Client: The target is acyl carrier protein from Mollicutes, and my binder is a nanobody.

Target sequence: MDYTDQIIKELKKQGVKGNLTSNTNLKEVGLDSLDLMDMVVKLEDKFNIMVPDEELENIKTIGDLDKLIIKLKG

Starting nanobody: EVQLVESGGGLVQPGGSLRLSCTASGMPDSRNVFGWYRQAPGNQRELAATIVTSLFRDYADSVKGRFTISRDKNTVYLQMNSLKPEDTAVYYCHLLIFNRSGDRTDYWGQGTQVTVSS

In silico complex, binder last:
Amino acid sequence: MDYTDQIIKELKKQGVKGNLTSNTNLKEVGLDSLDLMDMVVKLEDKFNIMVPDEELENIKTIGDLDKLIIKLKG
Amino acid sequence: EVQLVESGGGLVQPGGSLRLSCTASGMPDSRNVFGWYRQAPGNQRELAATIVTSLFRDYADSVKGRFTISRDKNTVYLQMNSLKPEDTAVYYCHLLIFNRSGDRTDYWGQGTQVTVSS
């Protein structure tokens, strides 16, 4: 859970509202596909990582993103 | 250079179905979003559907429940069911490429005509 707060902060910058937790489903927070991709690009830049396309297909929740960032940071 | 080629348009009766395809060539290894836009005569081009992954798809309200966007690598599909005369338009494949500076580049196909008429 090292990155969950930073992910939530970025989502809030994009206008996402409500109580966001690691279990929050990214599809249900009101982001469209363009907003999601924009967020992914910003997180890749912030953490200096590159998310493989196959890993992106498996992302459902904020927690899934956190686990993926931890994995890619090593 | 990125090129988008659509296919699958045609003439269909109300209530019918069509499946559109679009294949992109020359794509960079970059973040991207596929979409289908449509333009009826005399109207502005409007979004019908977008896709990032199988879990992140968006639809215009006017097509929800009738259209399904799907993607296989560099090919995007639009399954159009329960077609209505108001769906008559030129349908354009759209690809949005994101670079690391946050800039975006748009690519458009040539368009494929869908006509729903009795």

What is the site like?

Consultant: It is mostly helical, with the target's hydrophobic L34, L36, M37 and V41 lying among S33 and the acidic D32, D38, E44 and E57. Numbering is sequential along each chain, with no antibody scheme. All structures and binding effects here are computed and would need experiments to confirm them.

Client: Is the nanobody's R57I variant predicted to out-bind the starting design?

Consultant: No, it ties. Arginine and isoleucine at this CDR2 position both only graze target S33, so the charge seems to matter little. The starting design remains the current lead.

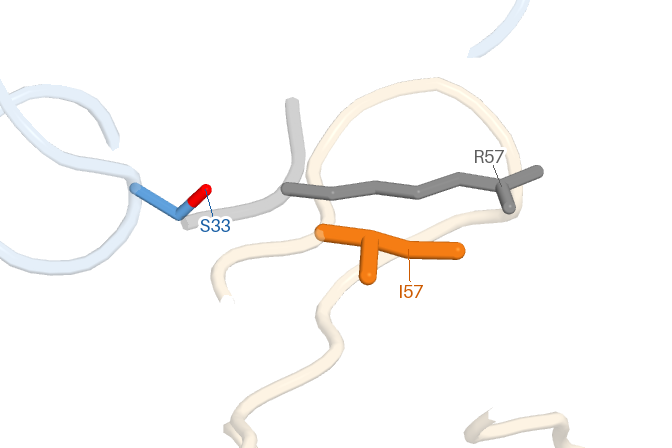
R57I near target S33, with the old side chain gray, the new one orange and target residues blue. Each close-up shows one of several predicted models, with close polar atoms joined by dashes; the text counts only contacts that most of the models share.

Client: Determine whether predicted binding rises after V52A.

Consultant: Yes, it rises. Alanine keeps valine's contacts with target S33 and M37 and adds a backbone hydrogen bond to S33, which binder V33 now touches too. The smaller side chain probably lets CDR2 settle closer. This becomes the current lead.

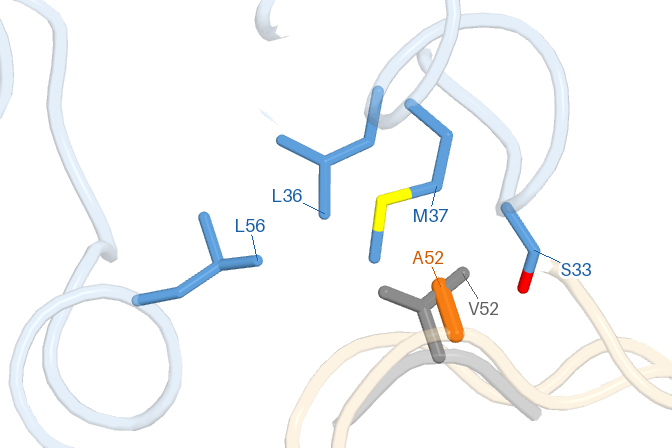
V52A with target S33, L36, M37 and L56.

Client: What does V33S do to predicted affinity?

Consultant: Lowers it sharply. This CDR1 valine rests against target S33, L34 and M37, whereas serine only brushes L34, and binder A52 loses its hydrogen bond. A small polar group probably covers this greasy patch poorly.

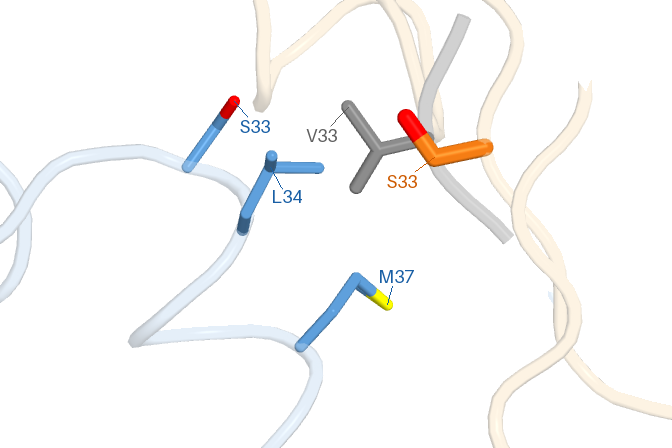
V33S with target S33, L34 and M37.

Client: Can R31K beat the current lead in the predictions?

Consultant: Yes, it can. In CDR1, lysine keeps arginine's salt bridge to target E44, its hydrogen bond to the V51 backbone and its contacts with M37, V41, V51 and L56. It gives up the D53 salt bridge but reaches V40, so a slimmer tip may suit this hydrophobic spot. R31K joins V52A in the current lead.

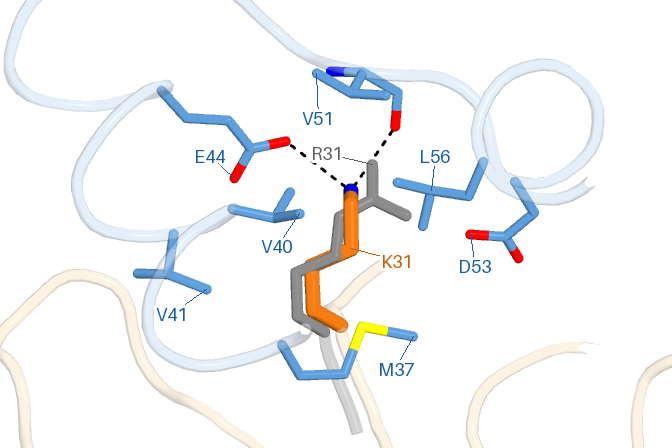
R31K with target M37, V40, V41, E44, V51 and D53.

Client: Does modelled binding rise after D58W+F98W?

Consultant: No, it falls steeply. In CDR2, W58 touches target L31 and D32 but loses aspartate's hydrogen bonds to S33. In CDR3, W98 trades target L34 for V41 and a hydrogen bond to D38. Binder A52 also loses its packing, which suggests crowding, though either tryptophan could be responsible.

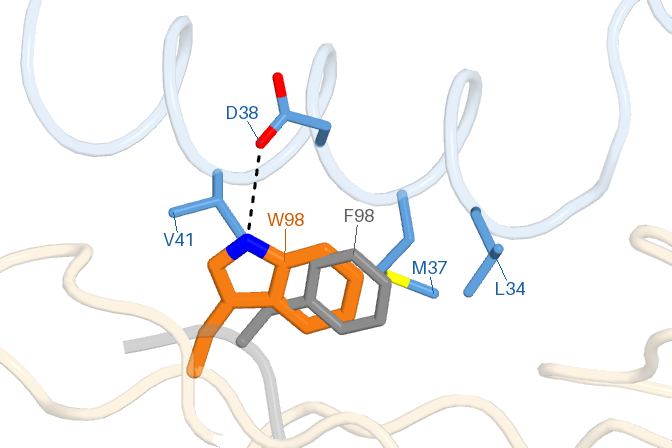
F98W with target L34, M37, D38 and V41.

Client: How does S101G affect expected affinity?

Consultant: It holds steady. This CDR3 serine has no lasting target contact, and glycine merely skims target D45. The current lead stays.

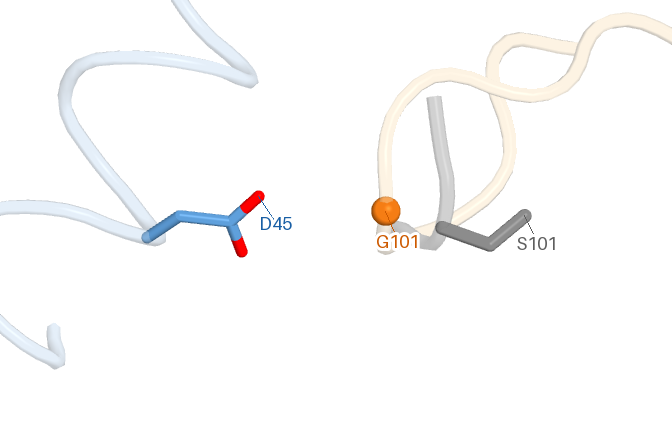
S101G near target D45.

Client: Is I51A predicted to out-bind the current lead?

Consultant: No, it falls short. Both residues hardly touch target S33, so contacts don't explain the drop. Isoleucine may support CDR2 from within the nanobody.

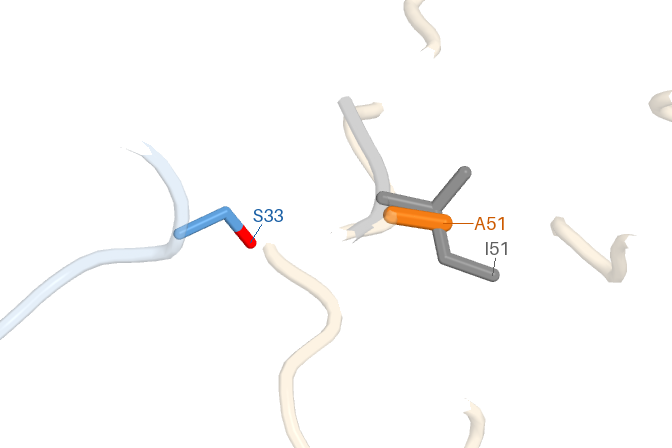
I51A near target S33.

Client: Determine whether computed binding rises after V33F+I51L.

Consultant: No, it falls a long way. F33 keeps target L34 and M37 but loses S33, and L51 has no steady contact. Binder K31 also slips off target V40, and binder R104 loses its salt bridge to D38. The ring may be too bulky, but the two mutations can't be separated.

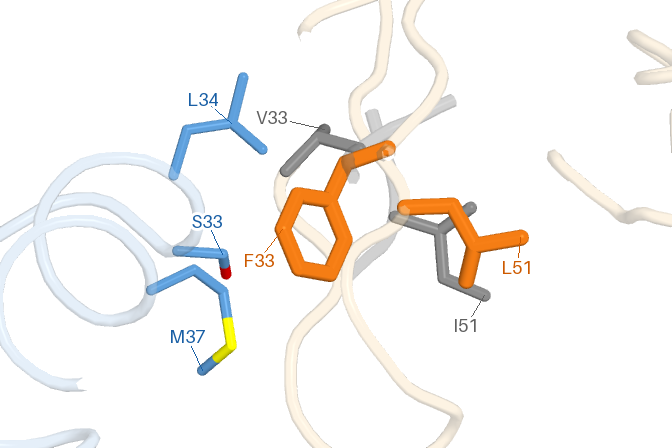
V33F+I51L with target S33, L34 and M37.

Client: What does R104K do to predicted affinity?

Consultant: Nothing meaningful. Lysine forms the same salt bridge from CDR3 to target D38 as arginine, so the current lead is unchanged.

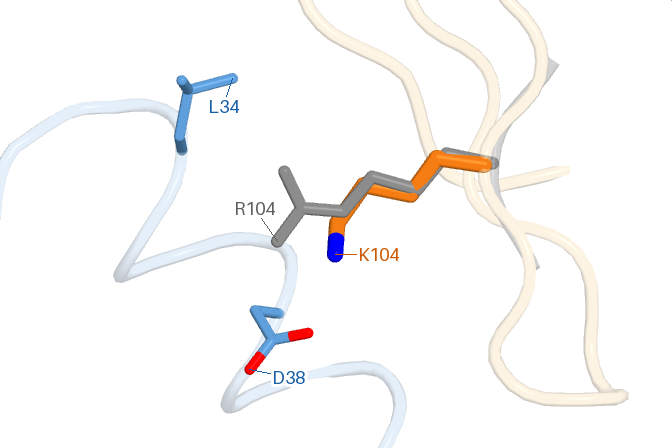
R104K with target L34 and D38.

Client: Can F56S out-bind the current lead in the model?

Consultant: No, it falls far short. This CDR2 phenylalanine nestles among target L26, K27, L31 and L36, with its backbone hydrogen-bonded to S33. Serine yields no reliable binding arrangement, suggesting that the ring is an anchor.

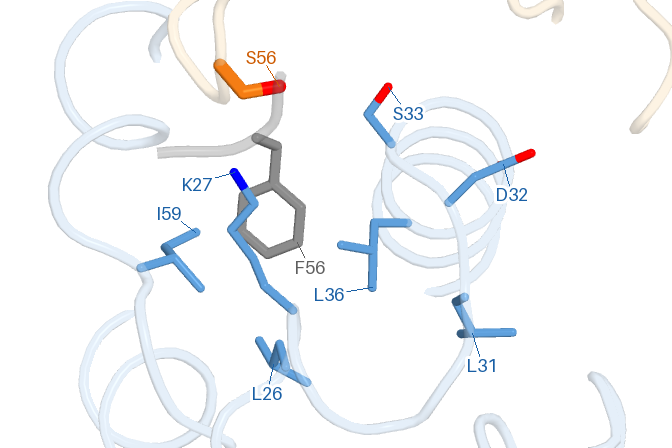
F56S with target L26, K27, L31, S33 and L36.

Client: Does predicted binding rise after F56H?

Consultant: No, it drops sharply, and again the complex can't be placed with confidence. Histidine has a ring, but a smaller, more polar one. The target's leucines apparently want a large hydrophobic partner.

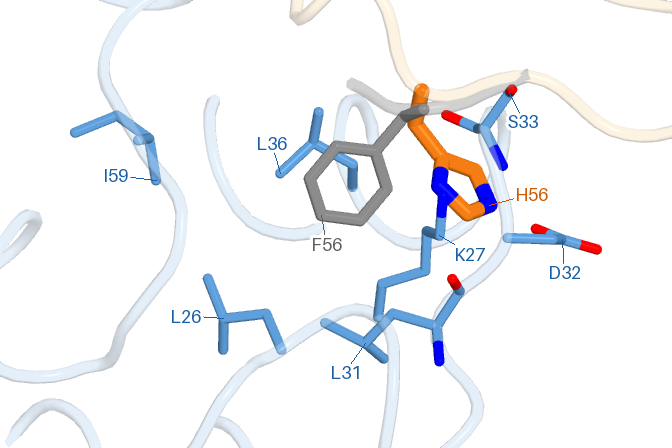
F56H laid onto the earlier design's pose, with target L26, K27, L31 and L36.

Client: What does N32R+L55A do to expected affinity?

Consultant: Nothing meaningful. Binder position 32 in CDR1 only grazes target M37 either way. In CDR2, A55 loses the backbone hydrogen bond to target K27 but still meets K60. Neither mutation is carried forward.

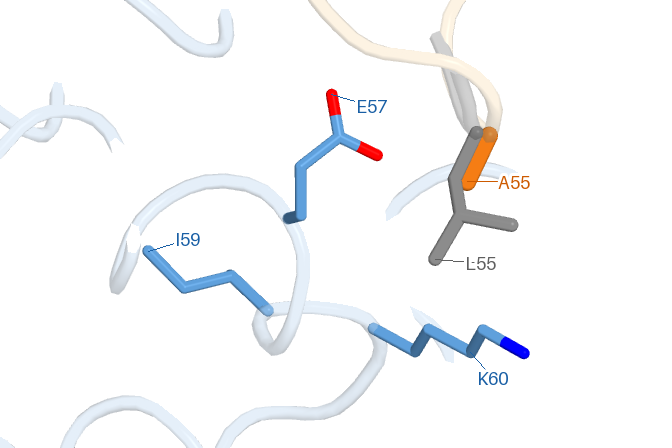
L55A with target E57, I59 and K60.

Client: Is S54D+R104E predicted to beat the current lead?

Consultant: No, it ties. In CDR2, D54 keeps the backbone hydrogen bond to target E57 but swaps serine's side-chain bond for a nearby like charge. E104 likewise faces target D38 without the salt bridge. Repulsion would normally hurt, so these positions may be exposed enough for water to screen it.

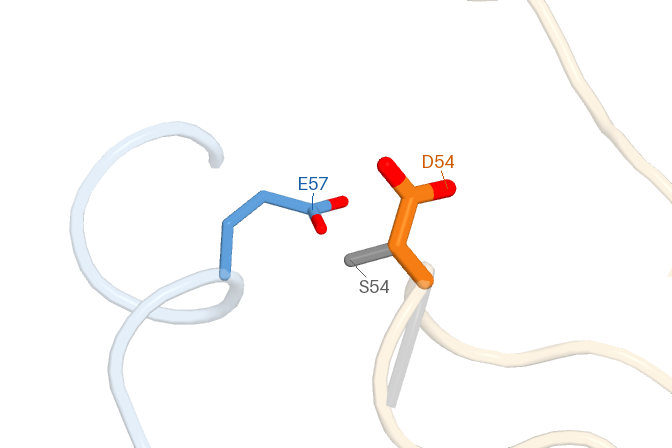
S54D beside target E57.

Client: Determine whether modelled binding rises after K31S+A52L.

Consultant: No, it falls heavily. Of lysine's many partners, S31 retains only target M37. L52 touches target L36 and M37 but loses S33, hydrogen bond included. Lost reach at one position and added bulk at the other could both contribute.

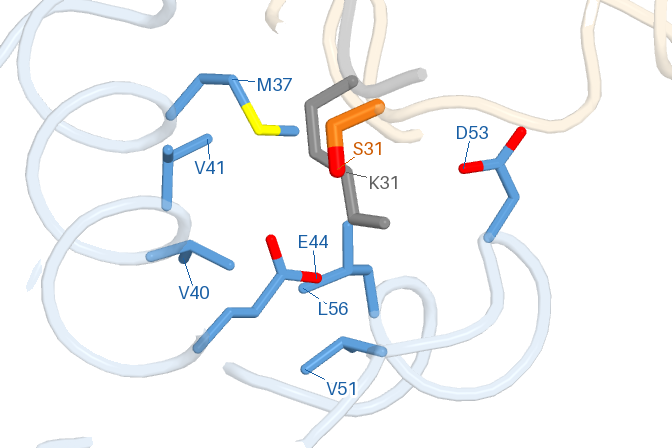
K31S with target M37, V40, V41, E44, V51 and L56.

Client: What does L55N+F98I do to predicted affinity?

Consultant: Lowers it greatly, leaving no dependable model of the complex. In the current lead, binder L55 meets target K27 and K60, while F98 covers L34, M37 and D38. Losing that aromatic cover is a plausible cause, but asparagine may share the blame.

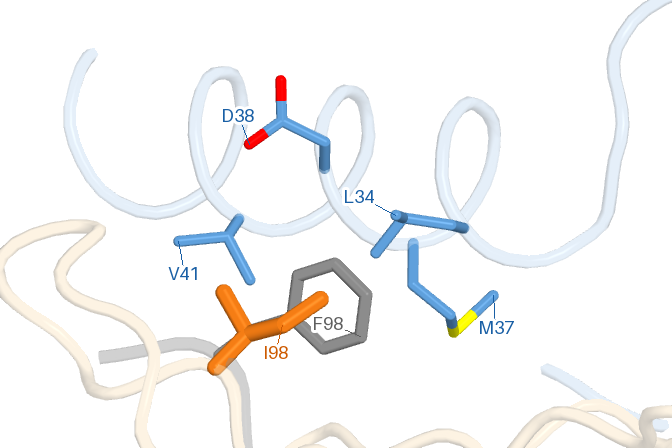
F98I with target L34, M37, D38 and V41.

Client: Can D58E+T105V out-bind the current lead in the predictions?

Consultant: Yes, it can. Glutamate keeps aspartate's contact with target D32 and its hydrogen bonds to the backbone and side chain of S33, and now also lies snugly against S33. Binder position 105 in CDR3 has no steady contact either way. The longer acid may fit better, though neither mutation is tested alone. Both enter the current lead.

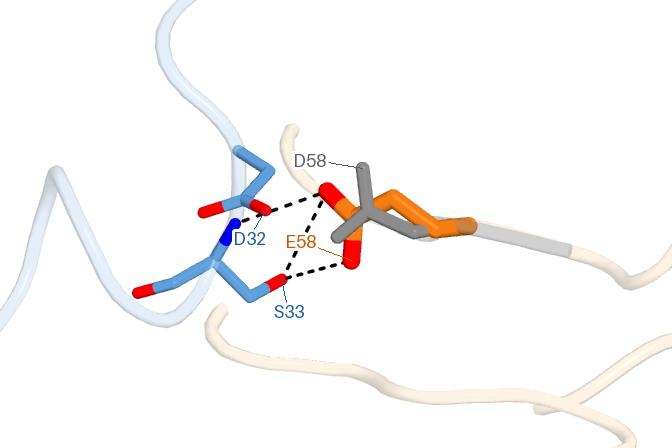
D58E with target D32 and S33.

Client: Does computed binding rise after E58Y+R104K?

Consultant: No, it falls steeply. Tyrosine still touches target D32 but loses the hydrogen bonds to S33, and binder F56 loses target L31. Position 104 is now only marginally in contact with either residue. Since R104K alone is neutral in an earlier design, tyrosine is the likelier cause.

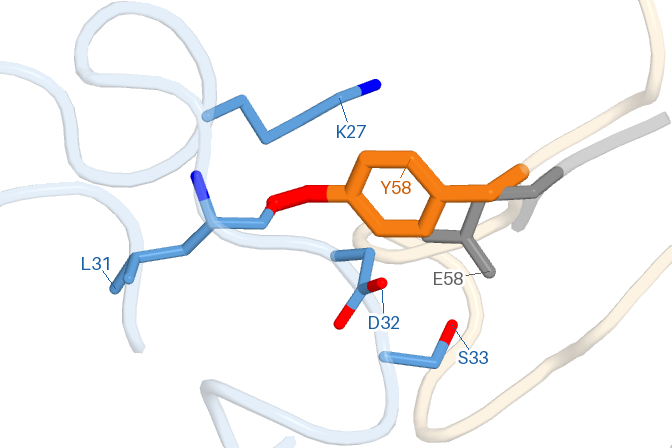
E58Y with target K27, L31, D32 and S33.

Client: What does L55A alone do to predicted affinity?

Consultant: Nothing meaningful. Alanine keeps both the backbone hydrogen bond to target K27 and the contact with K60, so most of leucine's side chain seems dispensable. The current lead keeps L55.

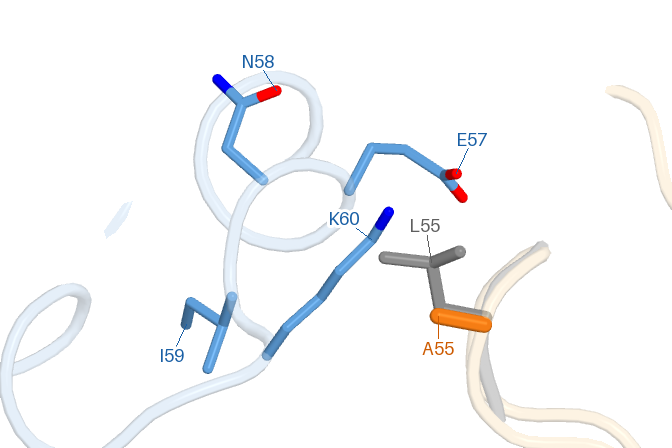
L55A with target E57, N58, I59 and K60.

Client: Is L55G+E58D predicted to out-bind the current lead?

Consultant: No, it falls far short. G55 loses target K27 and K60. D58 still hydrogen-bonds to target S33, but packs less against it and sits near the like charge of D32. Binder A52 also loses its hydrogen bond. Glycine may loosen CDR2, compounding the shorter acid, though their shares are unknown.

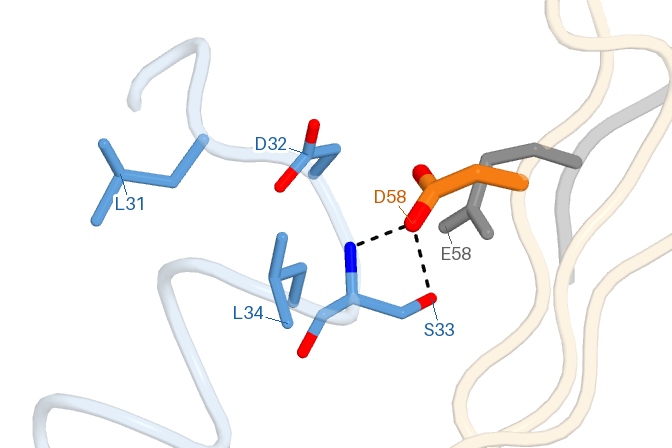
E58D with target L31, D32, S33 and L34.

Client: Which design is best overall?

Consultant: R31K+V52A+D58E+T105V, which is predicted to bind far better than the starting nanobody, with a confidently modelled interface.

Final nanobody: EVQLVESGGGLVQPGGSLRLSCTASGMPDSKNVFGWYRQAPGNQRELAATIATSLFREYADSVKGRFTISRDKNTVYLQMNSLKPEDTAVYYCHLLIFNRSGDRVDYWGQGTQVTVSS

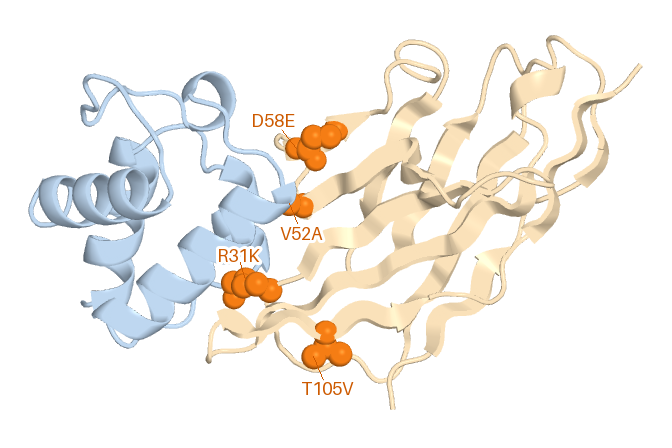
The final complex, with the target pale blue, the binder pale orange and the mutated side chains as orange spheres.

Client: So what does this target want from a binder?

Consultant: The predictions favor hydrophobic cover with a few well-placed polar contacts. Binder F56 supplies a large nonpolar ring for target L31 and L36, while binder V33 and F98 cover target L34 and M37. Binder position 31 does best with lysine, running past target V40 and V41 to E44. Around target S33, the favored residues are a small alanine at binder position 52 and a hydrogen-bonding acid at 58, glutamate in the best design. Binder positions 57, 101 and 104 tolerate the changes tried, as does 55 with alanine.

The predictions argue against small or polar replacements for binder V33 and F56, and against trimming I51. Less certainly, since these mutations come in pairs, they disfavor extra bulk at binder positions 33, 52 and 58, shortening K31, replacing F98, and glycine or asparagine at 55.